Changing a minibinder against Peptidase M50

The target is Peptidase M50 from Actinomycetes, possibly a single domain of it: MIAEQDAADDLIPPGVATVRAVRERASIIGAVTATLANPDMRRVVVVAGPELPDAFCAAVVARLMLVERLDVEVALVLPAPTLATKIYELPFGAPAVELAQSGAAVELPLVRDDAAIVLLGRAHQRGVDGDLGGESYVDNDLLYRGRTKGVVIEPLMTMPGVRAKVDRRWRSSWLTGRAVQTGAPQLVVDRDGVPGPRPVKRSTFYRHHVNWKLVRP

The starting minibinder is: MLEEKFEELEPYFEDEENFEYFMRRFRRDASEEDIELLAEFLEKAKGLSDEEIFRRLGRTLVYLRSKF

This is the structural model for those sequences.
């Protein structure tokens, strides 16, 4: 079990080997490495704290991806409803602890970006000083060209794995595909509520070539 | 050499660890067709702006990154 430092103690069953972690690269690496040192490890239960819980879960899954251990089943214990619980149809709180212990995993598409950041909820691509200039494609289909308020990106439970839409005040339609590519003079990327460290000229979210194994009802 | 091609590819990755992940996977699993595609991408990218690379070669870059 990998638990965020601020995770509620009542979401951590007594007597279960638990590693605590903070949302920093070295801490996540250390926690995953310690957990995977057990050669019989088949399932990692990730217990998030109250702040941006999807991002903590995503950081653990990204570490599994980068060390090529997506063969390990993942169970997510979030303290409250999130975009990830909605997208993946997951319980939260005490019911999520019960599911983590008794549930079966299924193979699902995994969405990550060109910075090796996993996306479990929602990403936003925006301009630095207002509107986002440039263009975006979902696979070969044009999403927008010119100027927009931004692009919204979410993972899907089913193939092709990714969906995106233009961010605007009235309804816009989702396009689905394997990859969402955005090019702009400058763009800022937020992933699961976490802003990127600097503006970039390209941002691509795509279905990873290996599925992850998520415990679901 | 494959190593020389990898050095030319590094600017296209935002994150160094993602680049090292790609290199490890590509070295291990790439076919001759994959190697030829990488070489073609790098040759075509010479002298192009970032915008031109995105418009003309972006799909090839995604294919390579998403396969490994």
């Amino acid at each position: 079990m990998i638990a965020e430092q601020d995770a509620a103690d009542d979401l951590i069953p007594p007597g279960v080997a638990t590693v605590r972690a903070v949302r920093e690269r070295a801490s996540i690496i250390g926690a995953v490495t310690a957990t995977l040192a057990n050669p019989d490890m088949r399932r990692v239960v990730v217990v998030a704290g109250p702040e941006l819980p999807d991002a903590f879960c995503a950081a653990v899954v990204a570490r599994l991806m980068l060390v090529e251990r997506l063969d390990v089943e993942v169970a997510l214990v979030l303290p409250a409803p999130t975009l990830a619980t909605k997208i993946y149809e997951l319980p939260f709180g005490a019911p999520a602890v019960e599911l983590a212990q008794s549930g079966a995993a299924v193979e699902l598409p995994l969405v990550r970006d060109d910075a090796a950041i996993v996306l479990l909820g929602r990403a936003h691509q925006r301009g630095v000083d207002g509107d986002l200039g440039g263009e975006s494609y979902v696979d070969n289909d044009l999403l927008y060209r010119g100027r927009t308020k931004g692009v919204v990106i979410e993972p899907l439970m089913t193939m092709p794995g990714v969906r995106a839409k233009v961010d605007r005040r009235w309804r816009s339609s989702w396009l689905t595909g394997r990859a969402v590519q955005t090019g702009a003079p400058q763009l800022v990327v937020d992933r699961d509520g976490v802003p990127g460290p600097r503006p970039v000229k390209r941002s691509t979210f795509y279905r990873h070539h290996v599925n992850w194994k998520l415990v679901r009802p | 050499m494959l190593e020389e091609k990898f050095e030319e590819l590094e600017p296209y990755f935002e994150d160094e660890e993602n680049f090292e992940y790609f290199m490890r996977r590509f070295r291990r699993d790439a076919s001759e067709e994959d190697i030829e595609l990488l070489a073609e991408f790098l040759e075509k990218a010479k002298g192009l702006s970032d915008e031109e690379i995105f418009r003309r070669l972006g799909r090839t870059l995604v294919y390579l990154r998403s396969k490994f």

All structures and outcomes here are computed predictions rather than measurements, and real binding may differ.

The first mutant, Y21H/Y63W/K67L, ranks far worse than the starting design. In the binder's second helix, Y21 originally rests against target L66, E68 and H208 and hydrogen bonds to H208 and H209, while binder Y63 and K67 have little or no contact. The mutant cannot be placed reliably on the target. Losing the tyrosine is the likeliest cause, though the other changes may contribute.

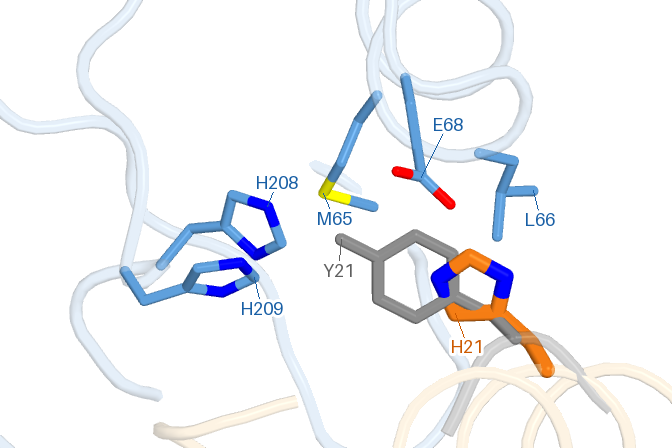
Y21H near target M65, L66, E68, H208 and H209, with the old side chain in gray, the new one in orange and target residues in blue. Only one of the repeated predictions is pictured each time, with dashes for its possible hydrogen bonds; the discussion ignores those that don't recur across predictions.

D50E sharply decreases predicted affinity. The aspartate, in the binder's fourth helix, forms salt bridges with target K201 and R202, whereas glutamate still touches K201 but pairs only with R202. Elsewhere, binder Y21 loses its hydrogen bond to target H209, and binder R65 its salt bridge with target D114. The longer side chain may be nudging the wider interface out of alignment.

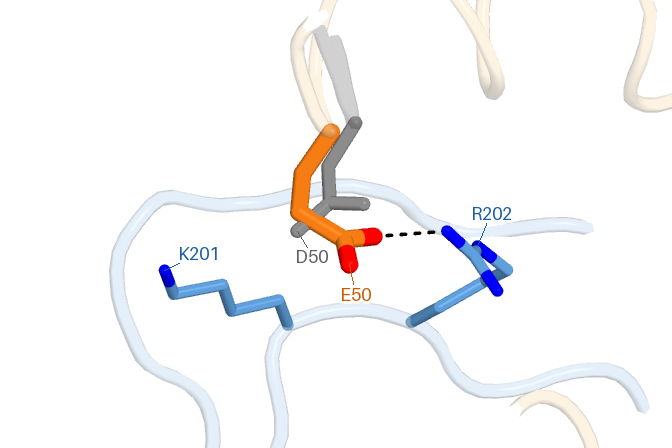
D50E beside target K201 and R202.

R28Y also ranks far worse. The binder's arginine reaches from the second helix to form a salt bridge with target E68, and with tyrosine there, no dependable complex is predicted. A bulky, neutral ring is probably a poor match for this acidic spot.

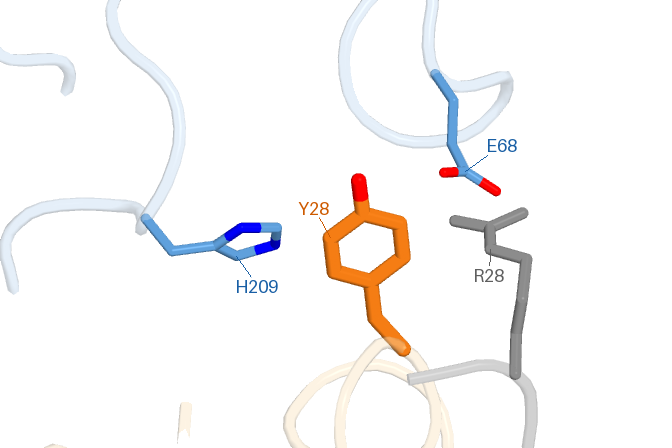
R28Y laid onto the parent's pose, with target E68 and H209.

With N18E/Y21H/R59G, predicted affinity decreases. Binder N18, in the second helix, originally hydrogen bonds to target R112 and the D114 backbone, and binder R59, in the fourth, to target N140. The mutant docks differently: its E18 and H21 find no lasting partners, and its G59 backbone bonds to target Q181. No one change can be singled out.

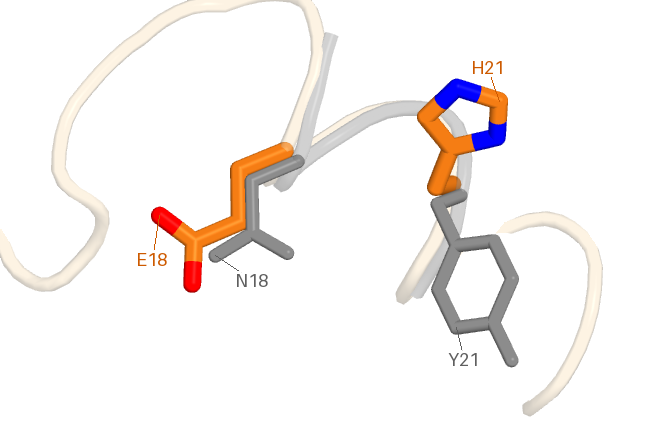
Y21H and N18E, with the old binder laid onto the new pose and no target residue near enough to draw.

E20Q/Y21H/V62L ranks far worse than the parent sequence, which is still the starting design. Binder E20 has no regular partner to lose, but V62, in the fourth helix, sits against target Q181, and the tyrosine at binder position 21 is again replaced. The prediction settles on no clear pose, so the new side chains cannot be judged separately.

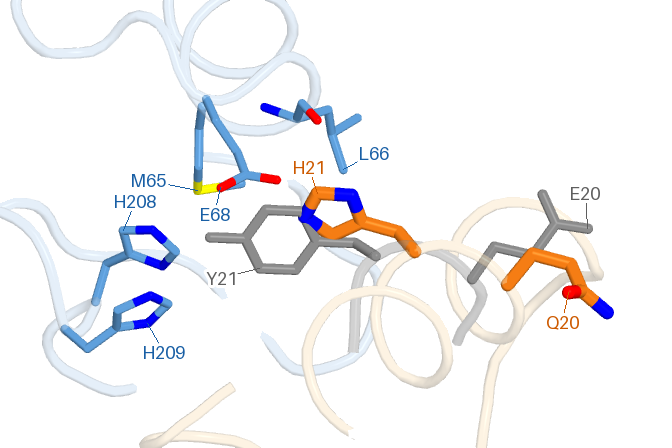
Y21H and E20Q, with target M65, L66, E68, H208 and H209.

V62K alone brings a large decrease in predicted affinity. A compact hydrophobic side chain lying against target Q181 becomes long and charged, and the binder no longer docks convincingly. Lysine may be hard to accommodate here, because shielding a charge from water is costly without a well placed partner.

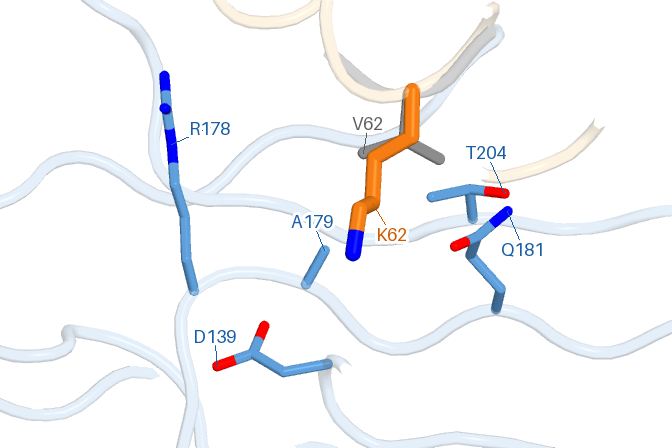
V62K among target D139, R178, A179, Q181 and T204.

R59L/S66E/K67R, all in the binder's fourth helix, ranks worse. Binder S66 hydrogen bonds to target R178 and touches Y206, and its replacement forms a salt bridge with that same arginine. Meanwhile, binder L59 cannot keep the hydrogen bond to target N140, and position 67 only grazes target H209 either way. A new charge pair does not guarantee a net gain when other contacts go.

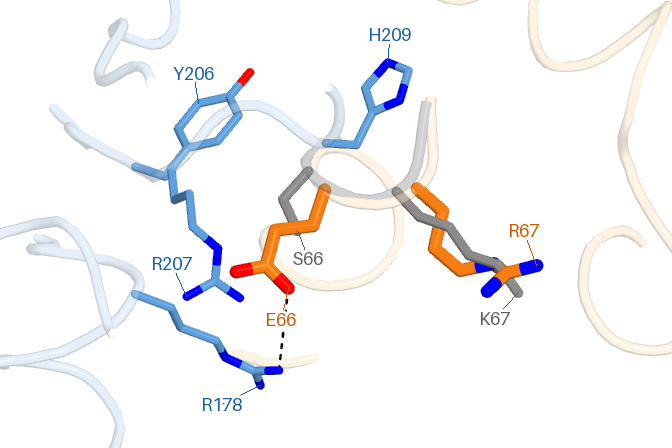
S66E and K67R near target R178, Y206, R207 and H209.

Predicted affinity decreases steeply for R28Y/F54A/S66T. In the parent, F54 on the fourth helix spreads its ring over target E135, Y137, Q181, T182 and G183, a surface alanine is too small to cover. The mutant has no trustworthy pose, but R28Y has that effect by itself, so the costs of F54A and S66T remain unknown.

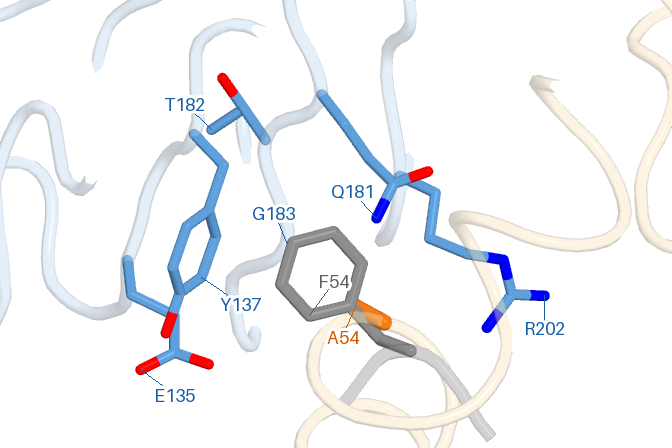
F54A against target E135, Y137, Q181, T182, G183 and R202.

N18D/D50E/L57Y ranks better and becomes the parent sequence. At binder position 18, aspartate keeps asparagine's size and its contact with target A116 while turning the hydrogen bond to target R112 into a salt bridge. Binder E50 pairs with target R202, and binder position 57 has no consistent contact before or after. Since D50E alone is harmful, N18D is the most plausible source of the gain, although an indirect effect of L57Y is possible.

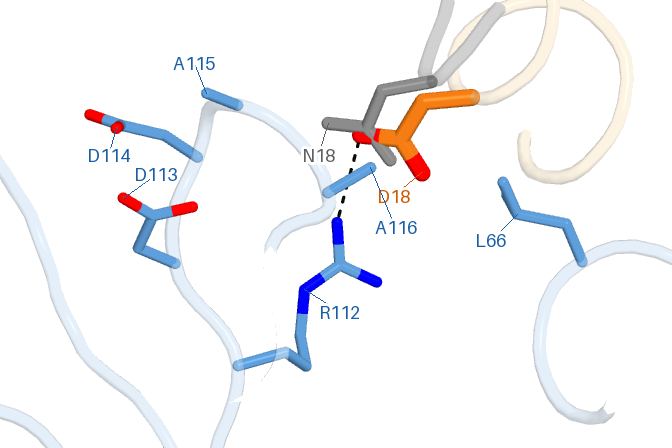
N18D with target L66, R112, D113, D114, A115 and A116.

Against this new parent, R65N/K67H/F68L ranks far worse. Binder R65, late in the fourth helix, lies close to the like charge of target R112 but also touches target D114 and bonds to its backbone. The shorter asparagine rests on target Y206 instead. Binder positions 67 and 68 keep their contacts, while Y21 loses its hold on target H209. These losses may outweigh any relief from charge repulsion.

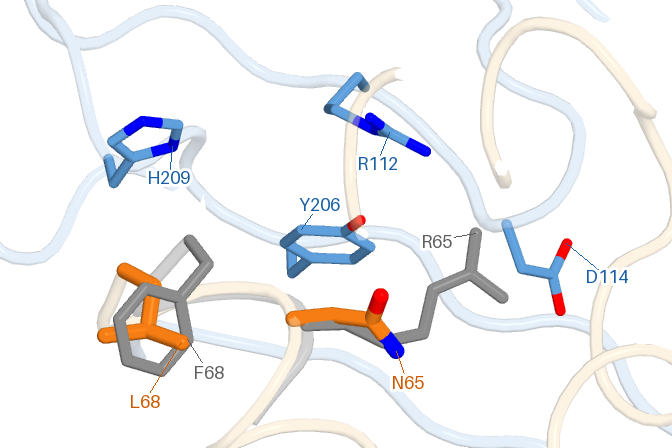
R65N and F68L with target R112, D114, Y206 and H209.

P11E/E50D leaves predicted affinity about the same and is not kept. Binder position 11, in the first helix, stays out of the interface, and aspartate at 50 restores the salt bridge with target K201. The choice of acid at 50 thus seems to matter much less than in the starting design, a difference the contacts do not explain.

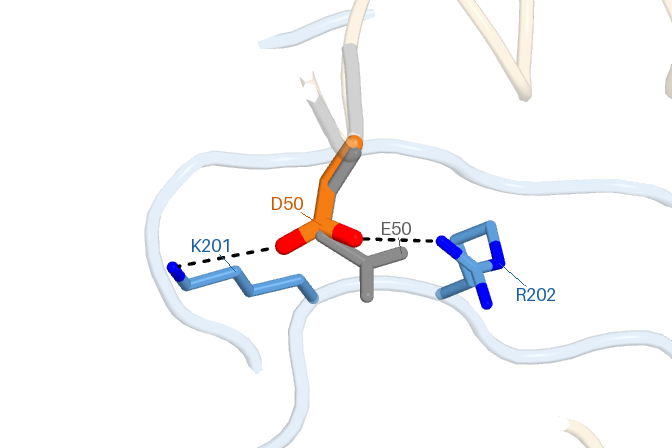
E50D beside target K201 and R202.

R28K/Y63G ranks about level with the parent sequence, which is retained. Binder K28 does not keep arginine's salt bridge with target E68, binder R25 loses its own, and G63 merely brushes target R178. These bridges appear dispensable here, suggesting that the earlier trouble with R28Y involves the tyrosine itself more than the missing charge.

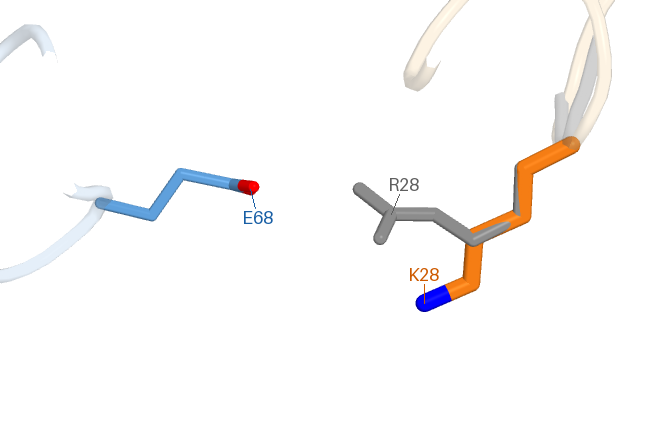
R28K with target E68.

Y21H/E50D decreases predicted affinity. Binder H21 touches target E68 and bonds to the L66 backbone, but lacks tyrosine's contacts with target H208 and H209. Binder D50 pairs with target K201 in place of R202. Because E50D makes little difference alongside P11E, the histidine is the likely cause, perhaps because it is too short to span this patch.

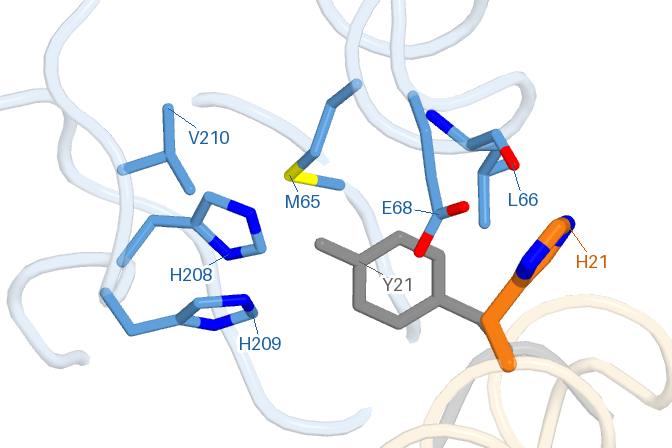
Y21H among target M65, L66, E68, H208, H209 and V210.

E14K increases predicted affinity and is carried forward. In the loop before the binder's second helix, glutamate touches target A115 but places its negative charge near target D114. Lysine keeps the A115 contact, forms a salt bridge with D114 and hydrogen bonds to the backbone of target R202. This single change earns the credit, most likely by turning repulsion into attraction.

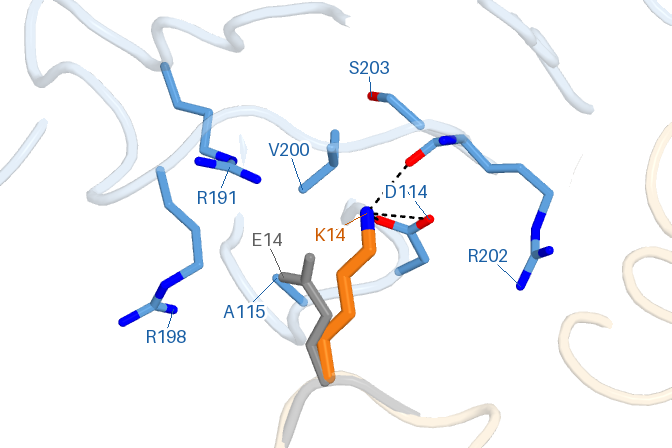
E14K with target D114, A115, R191, R198, V200, R202 and S203.

E8R/I53L/V62L ranks about the same as the updated parent and is not adopted. Binder positions 8 and 53 have little or no contact, while leucine at 62 extends valine's packing from target Q181 to A179 and Y206. A larger hydrophobic residue seems to be tolerated, though the extra contact brings no net benefit in this combination.

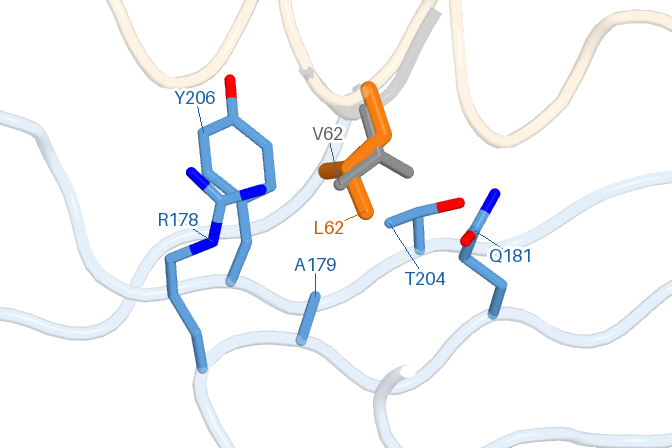
V62L among target R178, A179, Q181, T204 and Y206.

E17P/R25I ranks better, and both changes enter the parent sequence. Binder E17, early in the second helix, gives up salt bridges with target R25 and R63 for a proline that hardly meets the target. The binder's own R25 trades a salt bridge with target E68 and contact with H209 for isoleucine packing against E68. Elsewhere, binder R55 gains a salt bridge with target E135, and binder E50 loses its bridge to target R202. The contacts do not clearly explain the gain, though proline may steady the start of the helix.

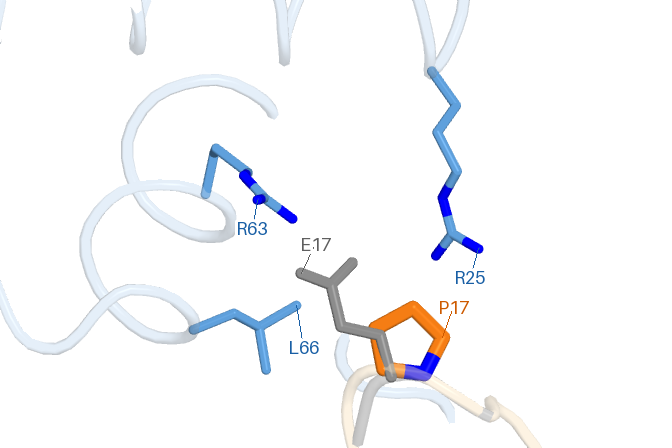
E17P near target R25, R63 and L66.

V62S decreases predicted affinity by a wide margin. Valine's packing against target Q181 gives way to a complex too uncertain to interpret. With lysine also harmful and leucine apparently tolerated, binder position 62 seems to need a hydrophobic side chain.

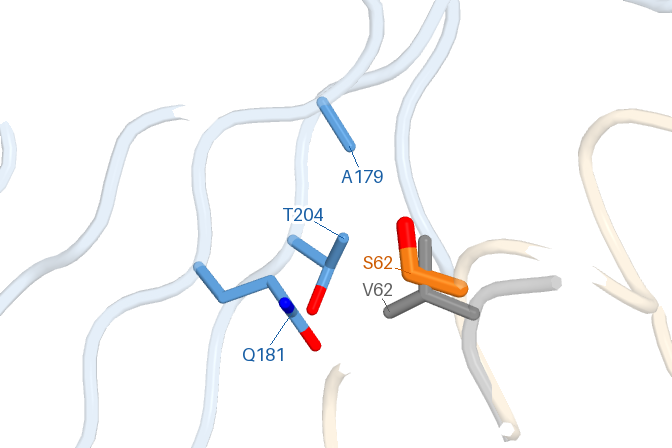
V62S with target A179, Q181 and T204.

D18E/R59A/K67R ranks far worse. In the parent, D18 pairs with target R112, R59 bonds to target N140, and K67 skims target H209, whereas the mutant has no reliable placement. Glutamate may be too long at 18, and alanine cannot make arginine's hydrogen bond. Both mutants carrying E18 also lose R59, so these explanations cannot be separated.

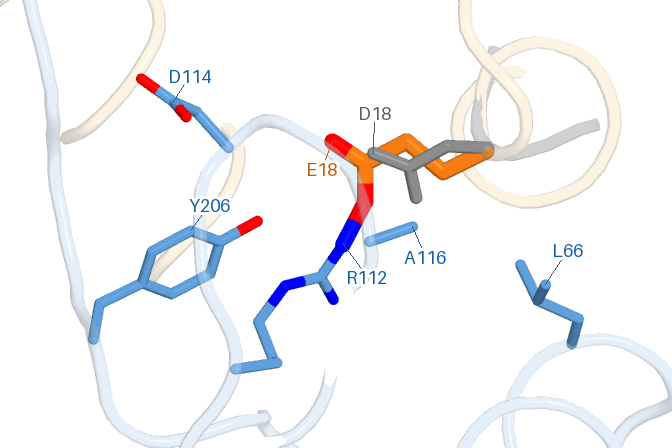
D18E with target L66, R112, D114, A116 and Y206.

The best design overall carries E14K/E17P/N18D/R25I/D50E/L57Y, ranks far better than the start and has a confidently predicted interface. Its sequence is: MLEEKFEELEPYFKDEPDFEYFMRIFRRDASEEDIELLAEFLEKAKGLSEEEIFRRYGRTLVYLRSKF

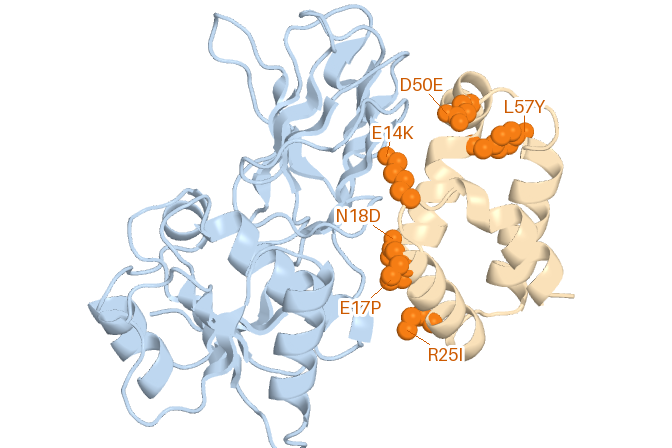
The final complex, with the target in pale blue, the binder in pale orange and side chains that differ from the start as orange spheres.

Against this target, the predictions favor matching charges around target R112 and D114: a lysine at binder position 14 and, less certainly, a short acid at 18. They also favor a tyrosine at binder position 21, reaching from target L66 and E68 to H208 and H209, and a hydrophobic residue such as valine or leucine at 62, against target Q181. Binder F54 covers the patch around target Y137, R59 bonds to target N140, and R65 to target Y206. These look worth keeping, although none is changed in isolation.

The predictions disfavor an acid at binder position 14, lysine or serine at 62, tyrosine at 28 and probably histidine at 21, with weaker evidence against glutamate at 18. Salt bridges from binder positions 17, 25 and 28 appear optional, and proline at 17 together with isoleucine at 25 is preferred to the original charged residues.